Interviewer: The target is a CopG family transcriptional regulator from Streptomycetaceae.

Its sequence is: MNNRKAFAMEQLPPHPDSERYSVTLCPPAVTIVSELTAATGVSKSDVINRAVLLLGFIERERAKGNDLMIRDTEGALERIHII

The starting minibinder is: SVMTDKQIESLRKSLIALGKEMKKQGVSANKAILVVIILAFIAFQKMGARISVEEVEFKKKKVRAKVLESENPAFLRMVRSLVREIRKN

Backbone model:
């Protein structure tokens, strides 16, 4: 059994429990949201939802004392020091 | 759809600019790097970028880590560049 938990993107359908928010983004965030919508083909709302869900995924595992690493195509690991 | 080389370079510059602006506003370099890596990952998902939490052996120790990988090297090159550029003073 592998202890691996992969982040998987799921489609976010409209639900009765959804909430609408009005937010103001700073200029670099506006630029990046536009670039991410162009790169992914999804809505600005979906980009923001993905960012929140991914942050939640990462933070749920932080309490277990984990680092960030890159695994290259040969399987070699490199630690990125962002604690 | 996949990003062109020009789109990748534009995204890299935008993410570096965001990370540096976050540092100017008092956010730690490490938190700024995490934010921009999350955003890069979203851009590269269709290009095979993956993130997982797993136990790995690193320097002869079992470590639980967030592991970034991709069969397309463009994502890992982006991550390395973001870390390097935002860590600069």
């Amino acid at each position: 059994m592998n202890n691996r938990k992969a982040f998987a993107m799921e489609q976010l359908p409209p639900h009765p429990d959804s909430e609408r928010y009005s937010v103001t983004l700073c200029p670099p965030a506006v630029t990046i949201v536009s670039e991410l919508t162009a790169a992914t083909g999804v809505s600005k709302s979906d980009v923001i939802n993905r960012a929140v869900l991914l942050l939640g995924f990462i933070e749920r595992e932080r309490a277990k004392g984990n680092d960030l690493m890159i695994r290259d195509t040969e399987g070699a690991l490199e630690r990125i020091h962002i604690i | 759809s996949v990003m062109t080389d020009k789109q990748i370079e534009s995204l890299r510059k935008s993410l570096i600019a965001l990370g540096k602006e976050m540092k100017k506003q008092g956010v730690s370099a490490n938190k700024a790097i995490l934010v921009v890596i999350i955003l890069a990952f979203i851009a590269f998902q269709k290009m095979g970028a993956r993130i997982s939490v797993e136990e790995v052996e690193f320097k002869k120790k079992k470590v639980r880590a967030k592991v970034l990988e991709s069969e397309n090297p463009a994502f890992l090159r982006m991550v390395r560049s973001l870390v390097r550029e935002i860590r600069k003073n």

All structures and binding effects here are computed, with no experimental test.

Does E55D/F58D, in the binder's first strand, bring about stronger binding than the starting design has?

Designer: Yes, stronger binding is predicted, and this becomes the current lead. Binder Phe58 lies against target Met69, Leu77 and Arg79, whereas Asp58 forms a salt bridge with that arginine. Position 55 has little contact either way. The charge pairing may help, but the trial doesn't separate the mutations.

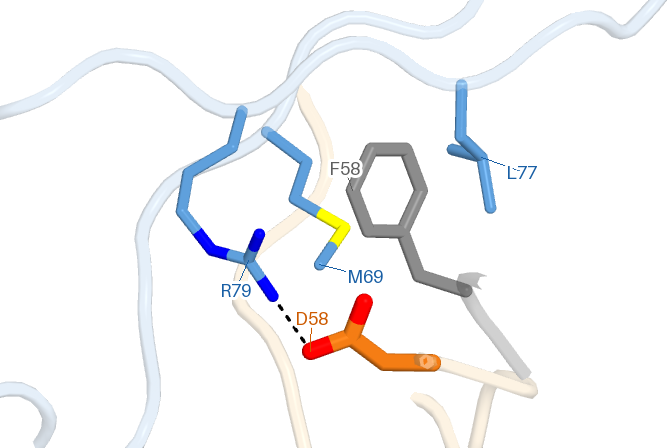
F58D is shown with the old side chain in gray, the new one in orange, and target Met69, Leu77 and Arg79 in blue. Each close-up shows one of several predicted models, with close polar atoms joined by dashes; a bond that most other predictions lack is treated as absent in the text.

Interviewer: Does L39M/R64N hurt binding?

Designer: Yes, it is predicted to hurt, so the current lead stays. In the binder's second helix, Met39 keeps leucine's contacts with target Ile32 and Leu36 and adds Ala51. On the second strand, position 64 shifts from target Asn66 to Lys64. Methionine's flexibility may carry a cost, though either mutation could be responsible.

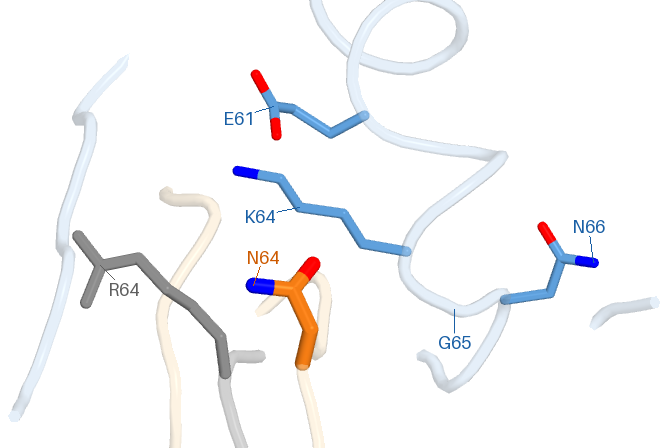
R64N is shown with target Glu61, Lys64 and Asn66.

Interviewer: Does the L15M/L18K variant bind more tightly than the current lead?

Designer: No, much less tightly in the prediction. Both positions, in the binder's first helix, still touch target Ile32, and 18 still touches Pro28. My inference is that lysine brings a charge against a nonpolar patch better suited to leucine, although the methionine may contribute.

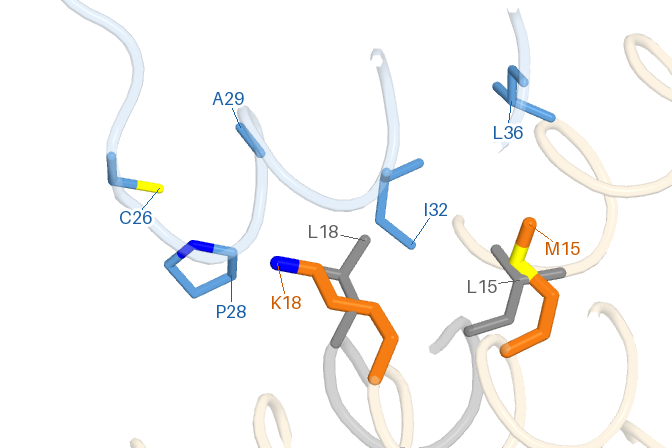
L15M and L18K appear with target Pro28, Ile32 and Leu36.

Interviewer: Does the binder bind better with R64V/E69K, both in its second strand?

Designer: No, modelled binding is about the same, so neither is kept. Val64 touches target Asn66 as the arginine does. Lys69 stays against target Arg71 but loses the glutamate's salt bridge, which suggests that this pairing is dispensable.

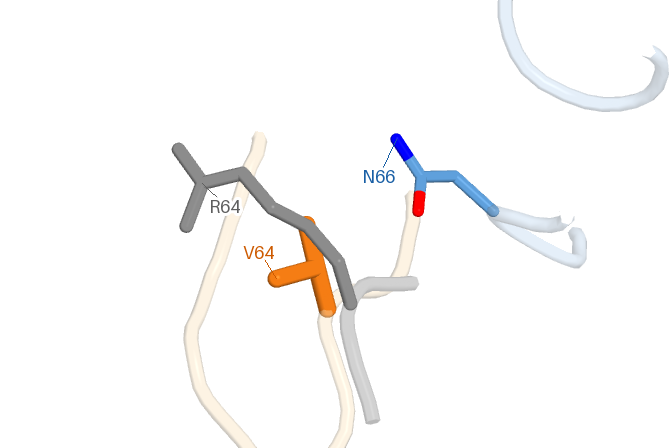
R64V appears beside target Asn66.

Interviewer: Can I38F/D58E be regarded as beneficial for engaging the target?

Designer: No, it is predicted to be detrimental. Ile38, in the binder's second helix, nestles among target Ala51, Leu54, Leu55 and Ile58, while phenylalanine keeps only Leu54 and Ile58. Binder Glu58 preserves the salt bridge to target Arg79, so a poorly fitting ring seems the likelier cause.

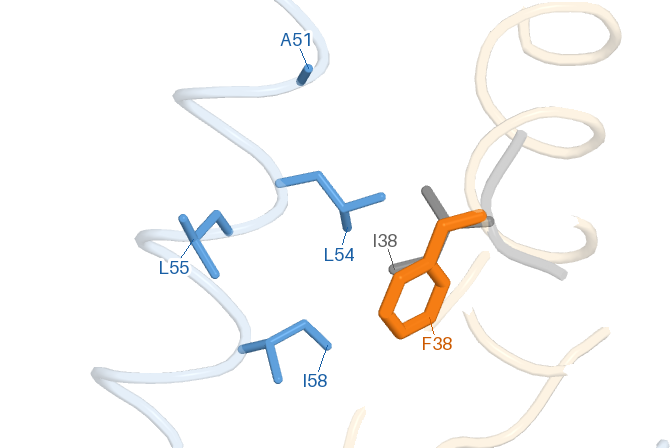
I38F is shown with target Ala51, Leu54, Leu55 and Ile58.

Interviewer: Could L39Y/V67I give the binder a tighter hold?

Designer: No, a looser hold is expected. Binder Tyr39 adds target Ala51 to leucine's contacts, and Ile67, on the second strand, reaches target Met69 and Leu77 as well as Arg71. Meanwhile, binder Lys31 and Leu34 lose target Glu59 and Leu55, respectively. The bulky tyrosine may nudge the second helix out of place, but its effect isn't isolated.

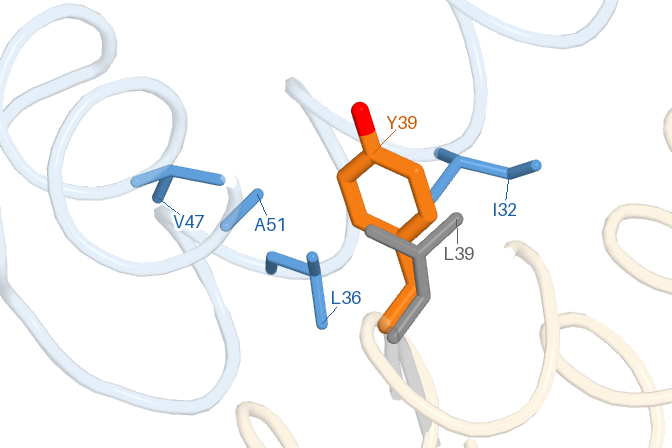
L39Y is shown with target Ile32, Leu36, Val47 and Ala51.

Interviewer: Does N30D/I38A, in the second helix, bring about stronger binding?

Designer: No, predicted binding roughly matches the current lead, which stays. Binder Ala38 retains only target Leu54 from the isoleucine's patch. Asp30 keeps asparagine's contact with target Ile82 and also touches Ile83, hydrogen bonding to its backbone. A gain at 30 might offset a loss at 38, or both might matter little.

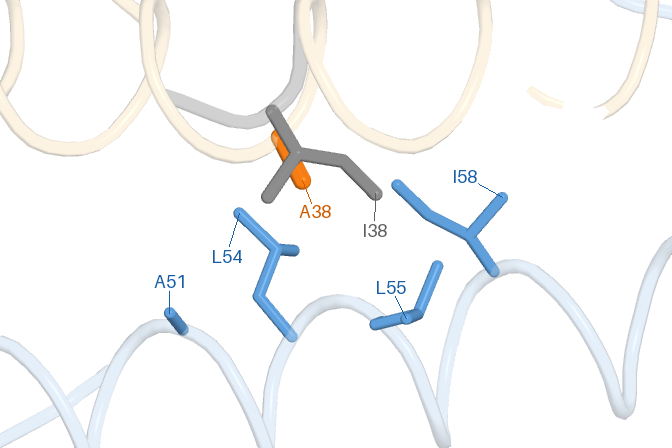
I38A appears with target Ala51, Leu54, Leu55 and Ile58.

Interviewer: Does R64P hurt binding?

Designer: No, computed binding is essentially unchanged, and the arginine stays. Binder Pro64 still rests against target Asn66. Proline lacks a backbone amide hydrogen and often disrupts strands, so its tolerance suggests an undemanding position.

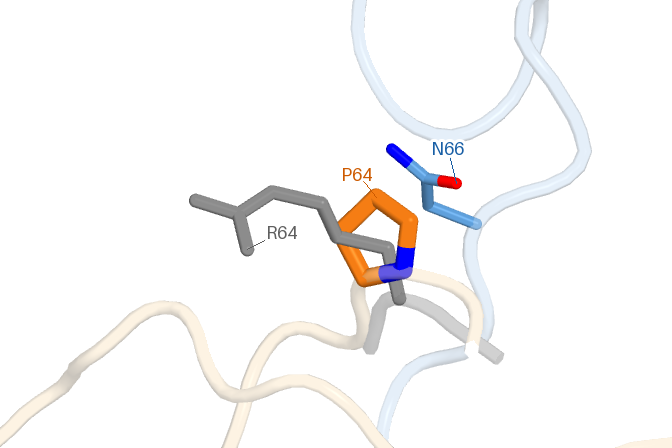
R64P is shown beside target Asn66.

Interviewer: Does the V79I variant bind more tightly than the current lead?

Designer: No, about as tightly by prediction, so it isn't adopted. Val79, in the binder's third helix, touches target Ile70, whereas isoleucine only grazes target Ile80. The extra carbon apparently finds no useful pocket.

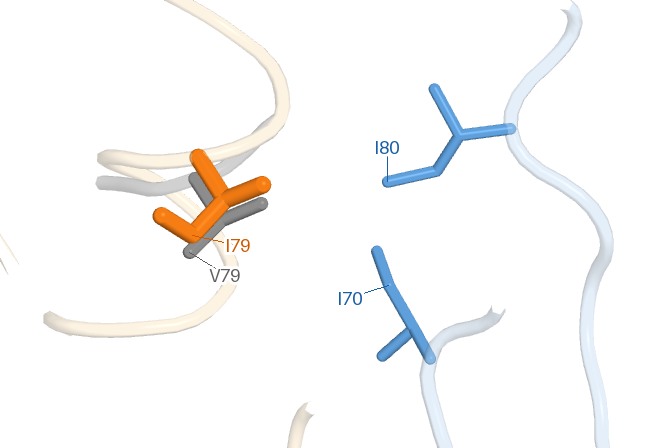
V79I appears with target Ile70 and Ile80.

Interviewer: Does the binder bind better with L34F/E71F?

Designer: No, it is predicted to bind worse. Leu34, in the binder's second helix, contacts target Leu55, Ile58 and Ile82, and phenylalanine retains only Ile82. Loop position 71 merely brushes target Thr73 with either side chain, so the lost packing at 34 is the more plausible explanation.

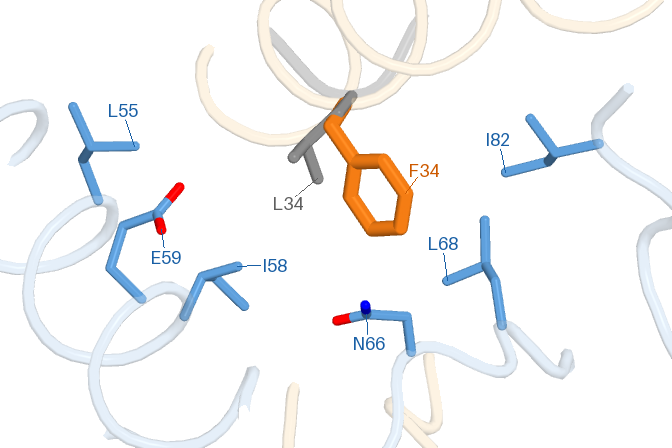
L34F is shown with target Leu55, Ile58 and Ile82.

Interviewer: Can K31Q/V56I be regarded as beneficial?

Designer: No, it is inconsequential in the model and isn't carried forward. In the binder's second helix, Gln31 gives up lysine's salt bridge to target Glu59 but also removes a positive charge near target Arg62, and these effects may cancel. On the first strand, Ile56 covers target Met69 and Leu77 just as valine does.

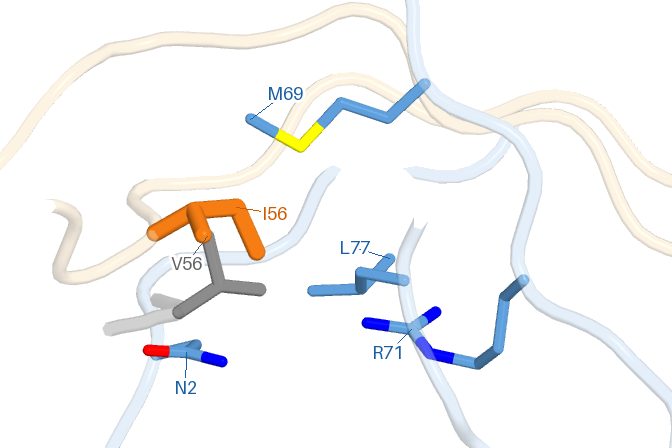
V56I appears with target Met69, Arg71 and Leu77.

Interviewer: Could K66I give the binder a tighter hold?

Designer: Yes, a tighter hold is predicted, making this the current lead. Lys66, on the binder's second strand, lies against target Ile58, Glu61 and Leu68. Isoleucine keeps those contacts and the backbone hydrogen bonds to target Asp67 and Met69, while trading a hydrogen bond to target Asn66 for packing. It probably suits this partly hydrophobic site because it fills the space without burying a charge.

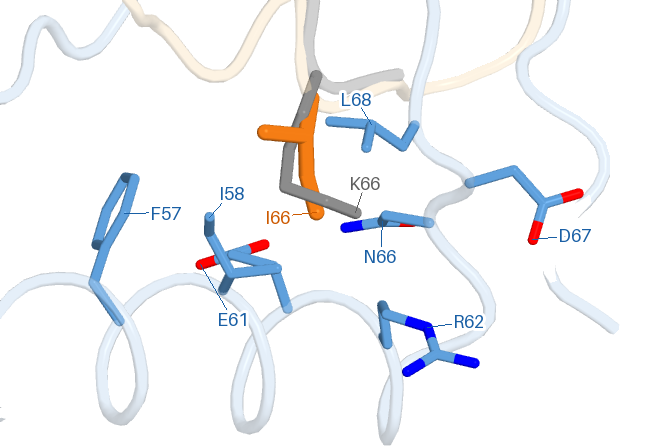
K66I is shown with target Ile58, Glu61, Asn66 and Leu68.

Interviewer: Does N30D/L76A bring about stronger binding than the current lead has?

Designer: Yes, modelled binding strengthens, and both mutations join the current lead. With Asp30, the binder's hydrogen bond moves from the backbone of target Ile82 to that of Ile83. In the third helix, Ala76 keeps target Asp72 but loses leucine's contact with Ile70. Elsewhere, binder Ile42 gains packing against target Leu36. These shifts don't clearly explain the improvement, and neither mutation can take sole credit.

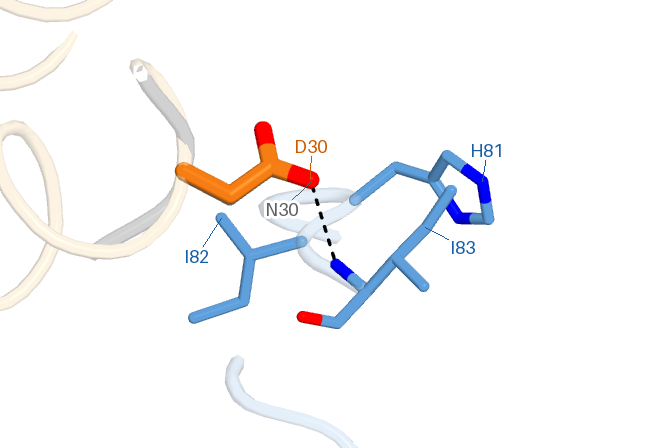
N30D appears with target His81, Ile82 and Ile83.

Interviewer: Does D58L hurt binding?

Designer: No, predicted binding is essentially unchanged, and binder Asp58 stays. Leucine replaces the salt bridge to target Arg79 with packing against it, keeps Met69 and adds Leu77. This site seems to accept either chemistry, so the salt bridge alone may not explain the earlier gain from E55D/F58D.

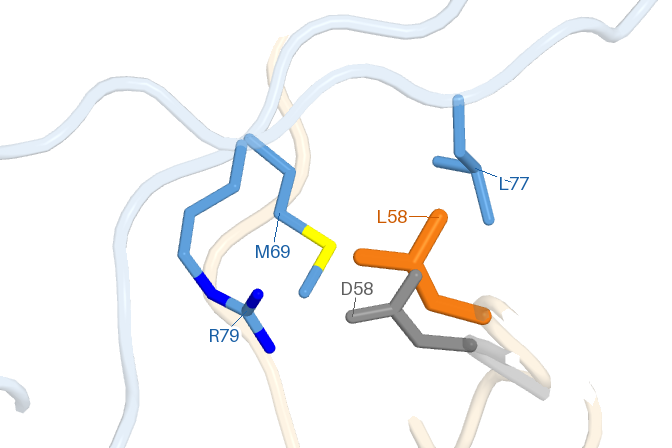
D58L is shown with target Met69, Leu77 and Arg79.

Interviewer: Does the Q45S variant bind more tightly than the current lead?

Designer: No, it is expected to bind about as tightly, and it isn't kept. Gln45, in the binder's second helix, hydrogen bonds to target Arg50, while the shorter serine hardly reaches Arg50 or Thr40. That bond may be worth little because water can replace it.

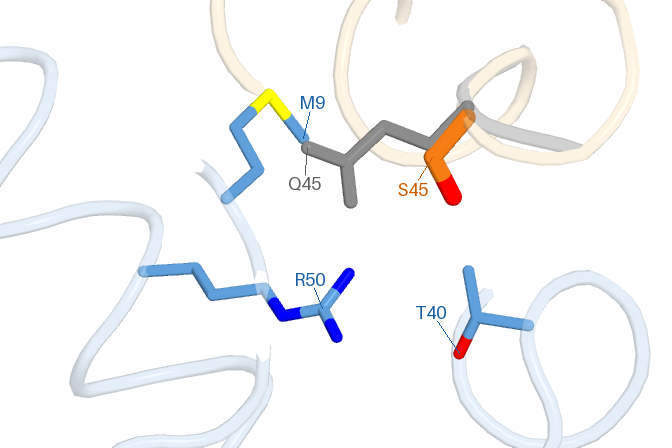
Q45S appears with target Met9, Thr40 and Arg50.

Interviewer: Does the binder bind better with I38Y/S52D?

Designer: No, far worse in the prediction. Binder Tyr38 gains a hydrogen bond to target Glu59 but loses Ala51, and nearby binder Leu34 loses target Leu55 and Ile58. On the first strand, Asp52 adds a salt bridge to target Arg4, which serine only touches. As with I38F, I suspect the ring disturbs helix packing, though neither aromatic mutation is tried alone.

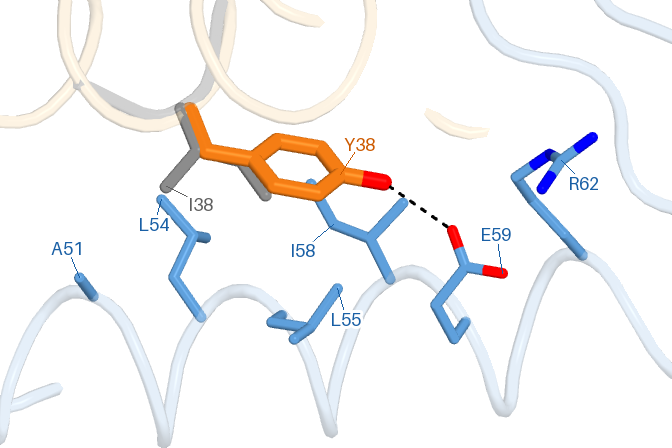
I38Y is shown with target Ala51, Leu54, Leu55, Ile58 and Glu59.

Interviewer: Can A43G/D55E be regarded as beneficial?

Designer: No, its computed effect is inconsequential, so the current lead stands. Position 43, in the binder's second helix, only skims target Leu36 and Ala39 before and after. Position 55 remains at the fringe, near target Asn2 and Asn3. Neither seems to contribute much.

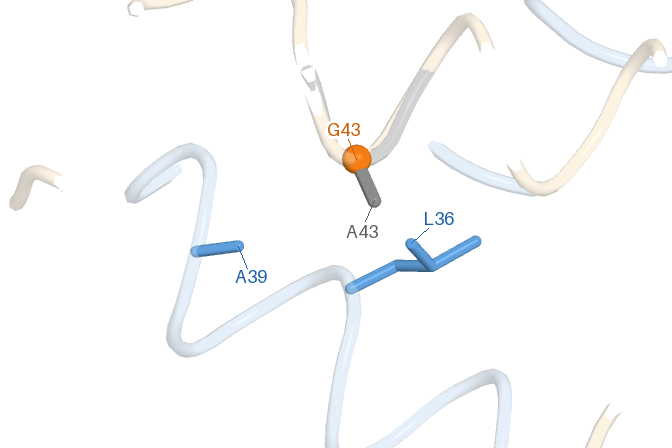
A43G appears with target Leu36 and Ala39.

Interviewer: Which design is best overall?

Designer: The one carrying N30D/E55D/F58D/K66I/L76A, which is predicted to bind far better than the starting design.

Its sequence is: SVMTDKQIESLRKSLIALGKEMKKQGVSADKAILVVIILAFIAFQKMGARISVEDVEDKKKKVRAIVLESENPAFARMVRSLVREIRKN

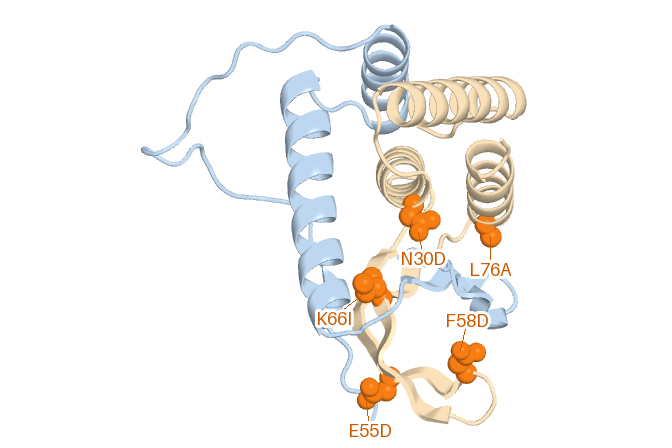
The final complex shows the target in pale blue and the binder in pale orange, with side chains that differ from the start as orange spheres.

Interviewer: What does this target want from a binder?

Designer: The predictions favor aliphatic packing alongside paired strands. Binder Leu15, Leu18 and Leu39 cover the patch around target Ile32, while binder Leu34, Ile38 and Ile42 meet the helix bearing target Ala51, Leu54, Leu55 and Ile58. Backbone hydrogen bonds join binder Ile51 and Val53 to target Phe7 and Lys5, and binder Ile66 and Leu68 to target Asp67, Met69 and Arg71. Isoleucine over lysine at binder position 66 is the clearest individual preference.

Around that core, the predictions allow more freedom. Binder position 58 accepts aspartate or leucine, and positions 31, 45 and 69 can give up their polar contacts in the variants tried. Binder Asp30 and Ala76 are favored as a pair.

The predictions argue against aromatic rings at binder positions 34, 38 and 39, methionine at 39, and L15M/L18K, although all that evidence comes from paired mutations. They favor preserving the fit of the leucines and isoleucines over adding hydrogen bonds or salt bridges at its expense.